The target was a bacterial DUF3781 domain-containing protein.

Target sequence: MNKQIDIEHIKANLLKNICYTELVYGRINKKLGLQLSNKVIEKMLYTVIDKTSIEHFVKRGKNIYIHNEEDNIRITINIYTLRVITVDVLSKSKPIY

Starting nanobody, numbered sequentially along the chain: QVQLVETGGGLVQAGGSLRLSCAASGSISSSYTMGWFRQAPGKEREFVATILLSDGSTYYADSVKGRFTISRDNGKNMVYLQMHSLKPEDTAIYYCAAKKGVLLFKAGSADYWGQGTQVTVSS

Folding the sequences together gives this model.
């Protein structure tokens, strides 16, 4: 099975069907040190996912991890529910903001 | 490699309008985000507005929503901040900023800065 084709399908599905629980917005703001509205968070993460090449997507178990070094962010999403679980800073020595 | 120059600052009465311009030169591209920050005396530099050069998406600080509009020209080398309904608390040095990537909401994430332009709003 070609891992690249699988990841391409996962990315396409995420861009179409990504979803958020009410609690994750607060988590995202806290993790990134920001105070963005829910709609801005959704647009921001969509744009980061869209602009990130599939070689920076890591499937592990039921999660996909999307690494974007330009914005110093990792996004964690459940592959089956397509819900954003969390975000993390890739390097704590670099500002995200 | 990117040079930013602001123009358009000045003195204006409360309730008035100003338009700031930021000319970008060098290796700016659609992968960049540009924006405006401001710094009042004795305060930290704070986010005002940002625009993604890839798709024109805009974001605003709550304190300026509905009063300020960020925009760009077709060449993506000029970014504007149209300011309406100006208040004395908008008095600050306004800085144009740029970075590669999407997340430009704090001063610490900017890669390039202009020298700033003074905006003074009198009552």
């Amino acid at each position: 099975m070609n891992k690249q084709i699988d990841i391409e399908h996962i990315k396409a599905n995420l861009l179409k069907n990504i979803c958020y629980t009410e609690l994750v917005y607060g988590r995202i703001n806290k993790k990134l040190g920001l105070q963005l509205s829910n709609k801005v968070i959704e647009k921001m993460l969509y744009t980061v996912i869209d602009k990130t090449s599939i070689e920076h997507f890591v499937k592990r178990g039921k999660n996909i991890y999307i690494h974007n070094e330009e914005d110093n962010i990792r996004i964690t999403i459940n592959i089956y529910t397509l819900r954003v679980i969390t975000v993390d800073v890739l390097s704590k020595s670099k500002p995200i903001y | 490699q990117v040079q930013l120059v602001e123009t358009g600052g000045g003195l204006v009465q409360a309730g008035g309008s100003l338009r700031l311009s930021c000319a970008a030169s060098g290796s700016i591209s659609s992968s960049y985000t540009m924006g405006w920050f401001r710094q009042a005396p004795g305060k930290e530099r704070e986010f005002v507005a940002t625009i993604l050069l890839s798709d024109g998406s805009t974001y605003y600080a709550d304190s300026v929503k509905g009063r300020f509009t960020i925009s760009r020209d077709n060449g993506k080398n000029m970014v504007y901040l149209q300011m309406h309904s100006l208040k004395p608390e908008d008095t600050a040095i306004y800085y144009c900023a740029a970075k590669k990537g999407v997340l430009l909401f704090k001063a610490g994430s900017a890669d390039y800065w202009g020298q700033g332009t003074q905006v003074t709003v009198s009552s």

All structures and outcomes here were computed from models of the interface, not measured.

The first trial, D55E/L103K, was strongly disfavored by the calculation. In the nanobody's CDR3, L103 had packed against target M44 and D71, with its backbone hydrogen-bonded to D71, while D55 in CDR2 had no stable contact. The variant could not be placed reliably, perhaps because lysine brought a charge into a partly hydrophobic site.

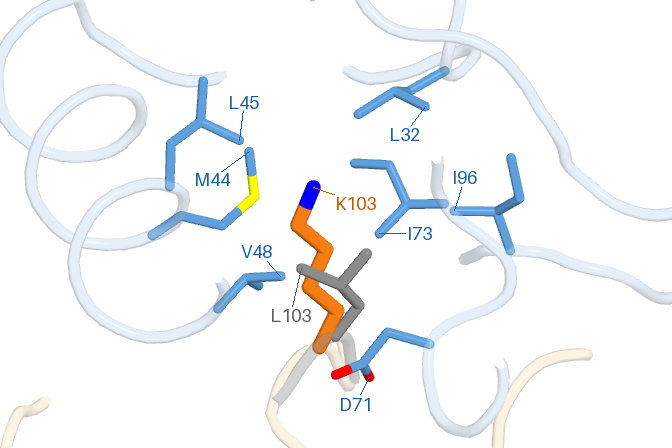
L103K overlaid on the earlier pose near target M44, V48 and D71, with the old side chain gray, the new one orange and target residues blue. Only one of the repeated predictions is pictured each time, with dashes for its possible hydrogen bonds; the text goes by what most predictions agree on, which may be fewer bonds.

L52F/V102L was predicted to bind worse than the incumbent, still the starting design. V102 had rested against target helix residues T47, V48 and K51, its backbone bonded to target D71, whereas L52 in CDR2 only grazed target T47. The variant's binding mode was uncertain, though leucine may have been too long for valine's space.

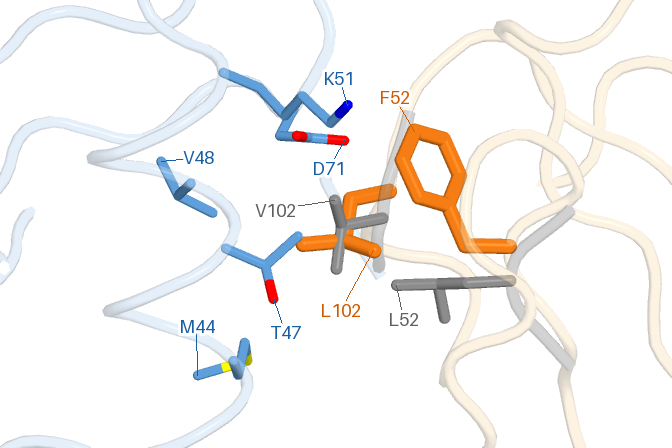
V102L and L52F with target T47, V48, K51 and D71.

For S54L/G101Y, the predicted effect was strongly negative. Leucine could not make S54's hydrogen bond to target K51, and tyrosine added a ring where G101 had skimmed target loop residues E70 and D71. No dependable pose emerged, so crowding at that loop was only a possible explanation.

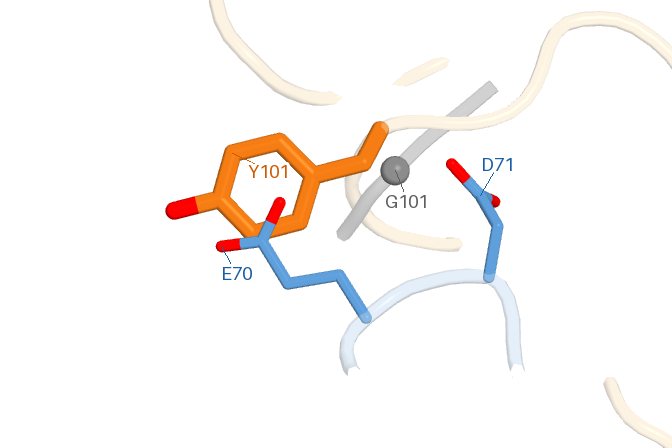
G101Y overlaid on the earlier pose beside target E70 and D71.

S54R/Y59F was predicted to bind far better and became the incumbent. Both swaps lay in CDR2. Y59 had packed against target V40 and K43, and F59 lay against K43 and M44 instead. Without the hydroxyl, the ring may have suited the methionine and the lysine's hydrocarbon stem better. R54 gave up serine's hydrogen bond and only brushed target K51, while binder D55 came close to the like-charged target D50. The contacts thus explained the gain only partly, and neither swap could be credited alone.

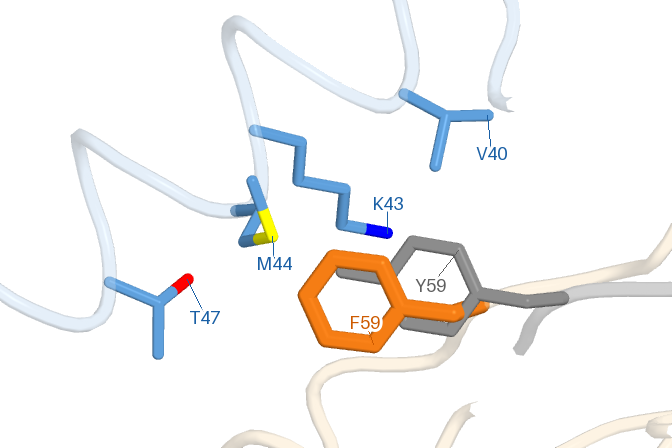
Y59F with target V40, K43, M44 and T47.

The calculation heavily disfavored F59Y/L103Q, which yielded no trustworthy pose. It restored the hydroxyl at binder position 59 and put a polar amide where L103 had packed against target M44, V48 and D71. Tyrosine had allowed a defined interface in the starting design, which cast more suspicion on the glutamine.

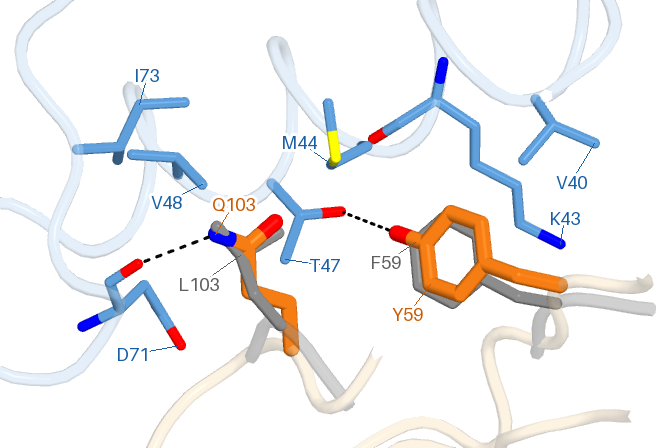
L103Q and F59Y with target K43, M44, V48 and D71.

K100R/F105G was predicted to bind much worse. In CDR3, K100 had made only glancing contact with target E70, but F105 had bridged target L34, L36 and M44. Glycine removed that hydrophobic side chain and may have loosened the loop, although the complex was too uncertain to show it.

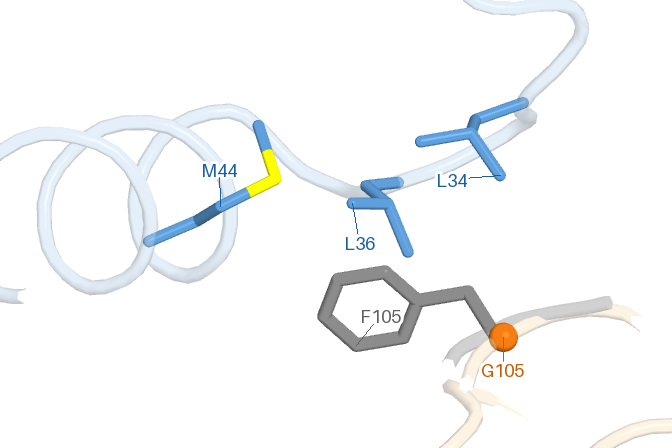
F105G overlaid on the earlier pose near target L34, L36 and M44.

T58V/L103Y also had a large negative predicted effect and lacked a reliable pose. T58 in CDR2 had bonded to target K43 through its backbone, which valine could in principle still do. The likelier difficulty was fitting a bulky tyrosine into leucine's place against target M44, V48 and D71.

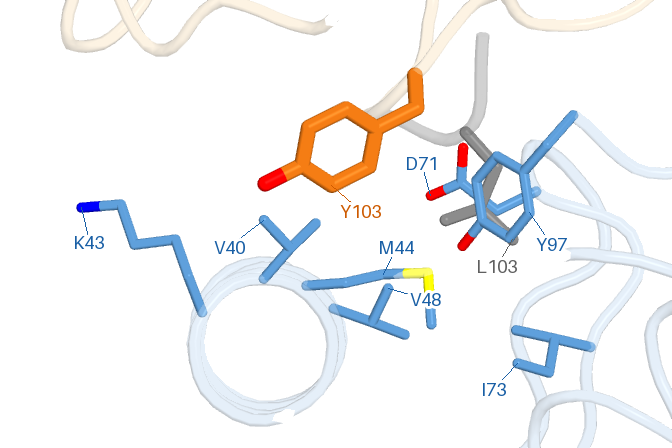
L103Y with target M44, V48, D71 and I73.

S57I/L103I was strongly favored by the calculation and joined S54R/Y59F in the incumbent. I103 kept leucine's packing and its backbone bond to target D71, and also reached I73 on a target strand. Isoleucine branches nearer the backbone, which may have filled this site better without adding volume or polarity. In CDR2, S57 had grazed target K43, and I57 lightly touched T47 and K51 as well. Binder L52 replaced V102 in packing against target K51, and binder D55 no longer sat close to target D50. Either swap, or both, could have driven the gain.

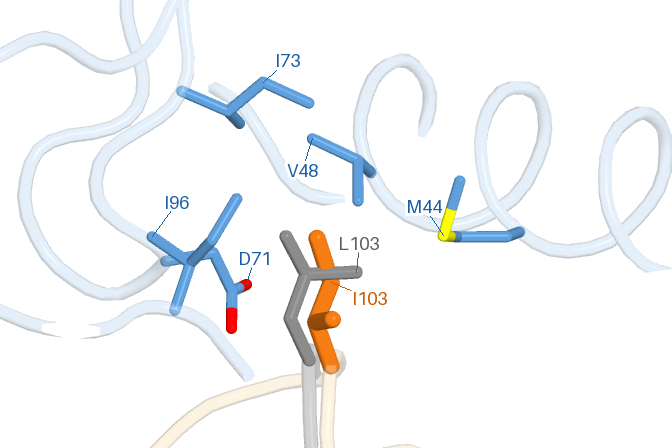
L103I with target M44, V48, D71 and I73.

L52Y/A107K left predicted binding essentially unchanged, and the incumbent stayed. Y52 kept leucine's packing on target K51 and added T47, while K107 in CDR3 lost alanine's faint contact with target Y97. Binder I57 gained packing on target K43, and binder K99 a hydrogen bond to the backbone of target E70. However, binder D55 lost a salt bridge to target K51 and again neared D50, and framework D62 lost a hydrogen bond to target S37. These changes may have cancelled out.

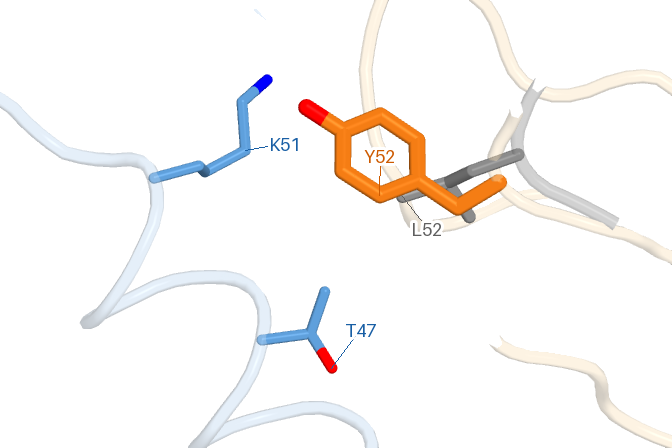
L52Y with target T47 and K51.

With K100Y/A107T, predicted binding fell sharply. Y100 packed against target E70 as lysine had, T107 lost the light touch on target Y97, and binder D62 lost its bond to target S37. The previous trial had tolerated those same losses, so the contacts explained little. Removing a positive charge near the acidic target E70 and D71 may have mattered.

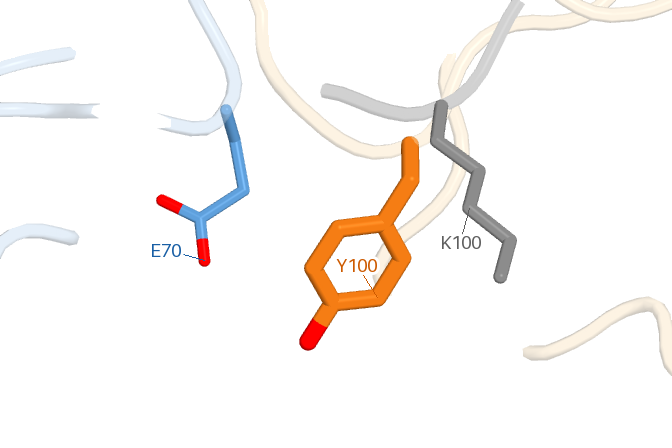
K100Y beside target E70.

L52S/T58G was predicted to bind far worse. G58 preserved the backbone bond to target K43, but S52 lost leucine's packing on target K51. The links from binder D55 to target K51 and from binder D62 to target S37 also disappeared, as they had in the neutral L52Y/A107K trial. Shrinking both side chains may have left CDR2 poorly supported against the helix.

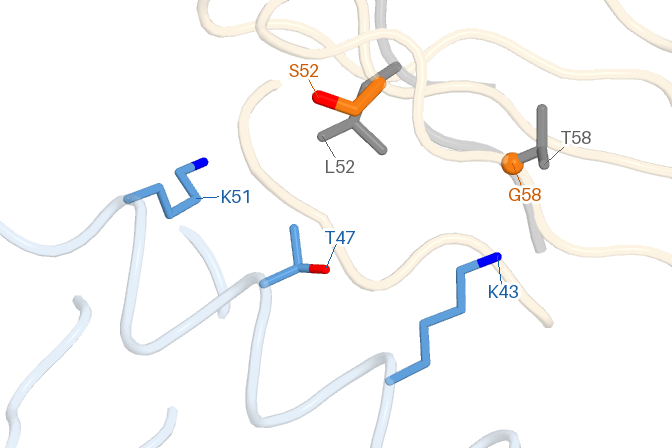
T58G and L52S with target K43, T47 and K51.

The predicted effect of F59Y/F105W was strongly negative. Both phenylalanines had touched target M44, with F59 also on target K43 and F105 on target L34 and L36. Larger, more polar rings may have fitted this shared surface poorly, but the model settled on no convincing arrangement.

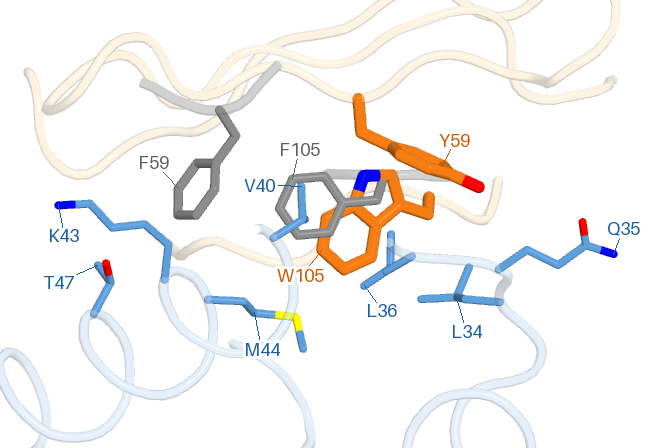
F105W and F59Y with target L34, L36, K43 and M44.

F105V/S109R was disfavored by the calculation. V105 still touched target L34 and L36 but no longer reached M44. At the end of CDR3, S109 had packed on target Y97 and hydrogen-bonded to its backbone, whereas R109 bonded to the backbone of target D71 instead. Binder L52 also lost its packing on target K51.

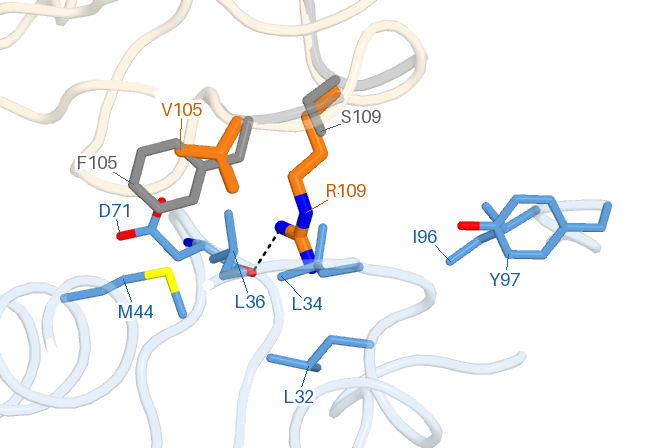
F105V and S109R with target L34, L36, M44, D71 and Y97.

The calculation rated F105L/S109A about level with the incumbent, which was retained. L105 kept the packing on target M44 but lost L34 and L36, and A109 exchanged serine's contacts with target Y97 for packing on I96. Binder V102 took over from L52 against target K51. Set beside the valine variant, this suggested that reaching M44 mattered more than having a ring, although the differing swaps at binder position 109 clouded the comparison.

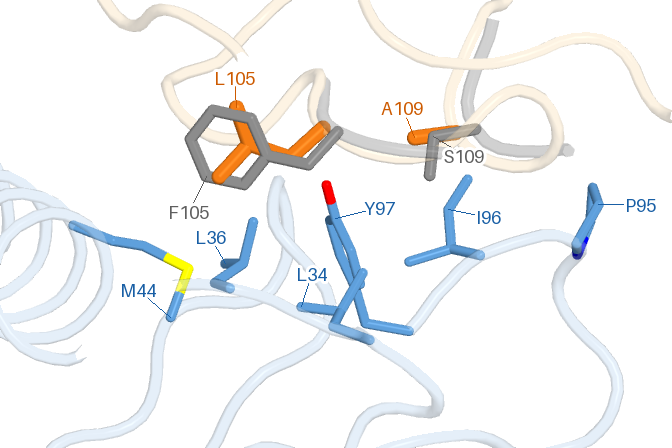
F105L and S109A with target L34, L36, M44, I96 and Y97.

G101Y/K106N was predicted to bind much worse. Y101 only skimmed target E70, D71 and N72. N106 kept lysine's bond to the backbone of target G33 and its packing on L34, but lost Y97. The nanobody shifted, gaining some packing along the target helix while losing the salt bridge from binder K99 to target D71, along with the packing of binder V102 on target T47 and binder L52 on target K51. The added ring may have displaced CDR3.

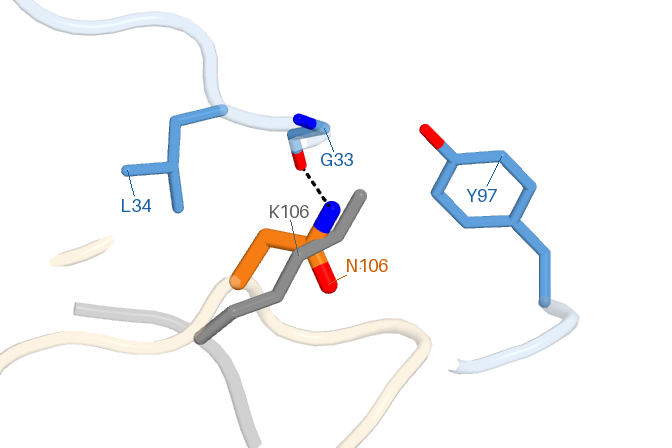
K106N with target G33, L34 and Y97.

G101K/G108A was heavily disfavored by the calculation and produced no credible pose. These CDR3 glycines had lightly touched the target, G101 at E70 and D71, and G108 at P95 and Y97. Lysine's charge might have suited that acidic loop, but space or backbone flexibility may have mattered more.

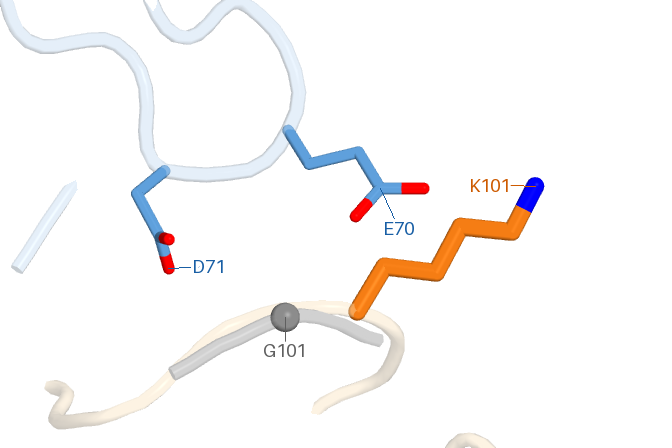
G101K beside target E70 and D71.

The best design overall carried S54R/S57I/Y59F/L103I. It had a confidently modelled interface and was predicted to bind far better than the starting nanobody.

Final sequence: QVQLVETGGGLVQAGGSLRLSCAASGSISSSYTMGWFRQAPGKEREFVATILLRDGITFYADSVKGRFTISRDNGKNMVYLQMHSLKPEDTAIYYCAAKKGVILFKAGSADYWGQGTQVTVSS

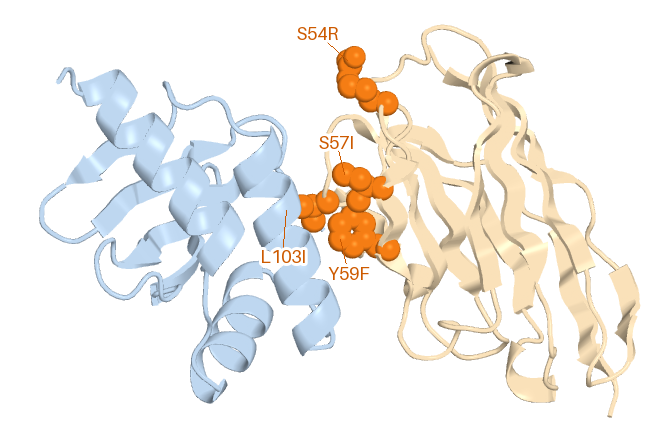
The final complex, with the target pale blue, the binder pale orange and side chains that differ from the start as orange spheres.

Because swaps came in pairs, the preferences at individual positions remained inferences. The predictions favored well-fitting hydrophobic side chains around target M44 and the neighboring helix surface. On the binder, that meant phenylalanine at 59, valine at 102, isoleucine at 103 and phenylalanine or leucine at 105. Leucine or tyrosine served at binder position 52, against target K51. R54 and I57 accompanied the gains but touched the target only lightly.

Polar contacts surrounded this core. Target D71 formed a salt bridge with binder K99 and hydrogen bonds with the backbone of binder V102 and I103, while binder K100 lay against target E70. Binder D55 paired with target K51, the backbone of binder T58 with target K43, and binder K106 reached target G33, L34 and Y97.

The predictions argued against charged, polar or aromatic residues at binder position 103, against glycine, valine or tryptophan at 105, and against stripping the side chains at 52 and 58 together. They favored keeping glycine at binder position 101 and making modest changes of shape that preserved CDR3's hold on target D71.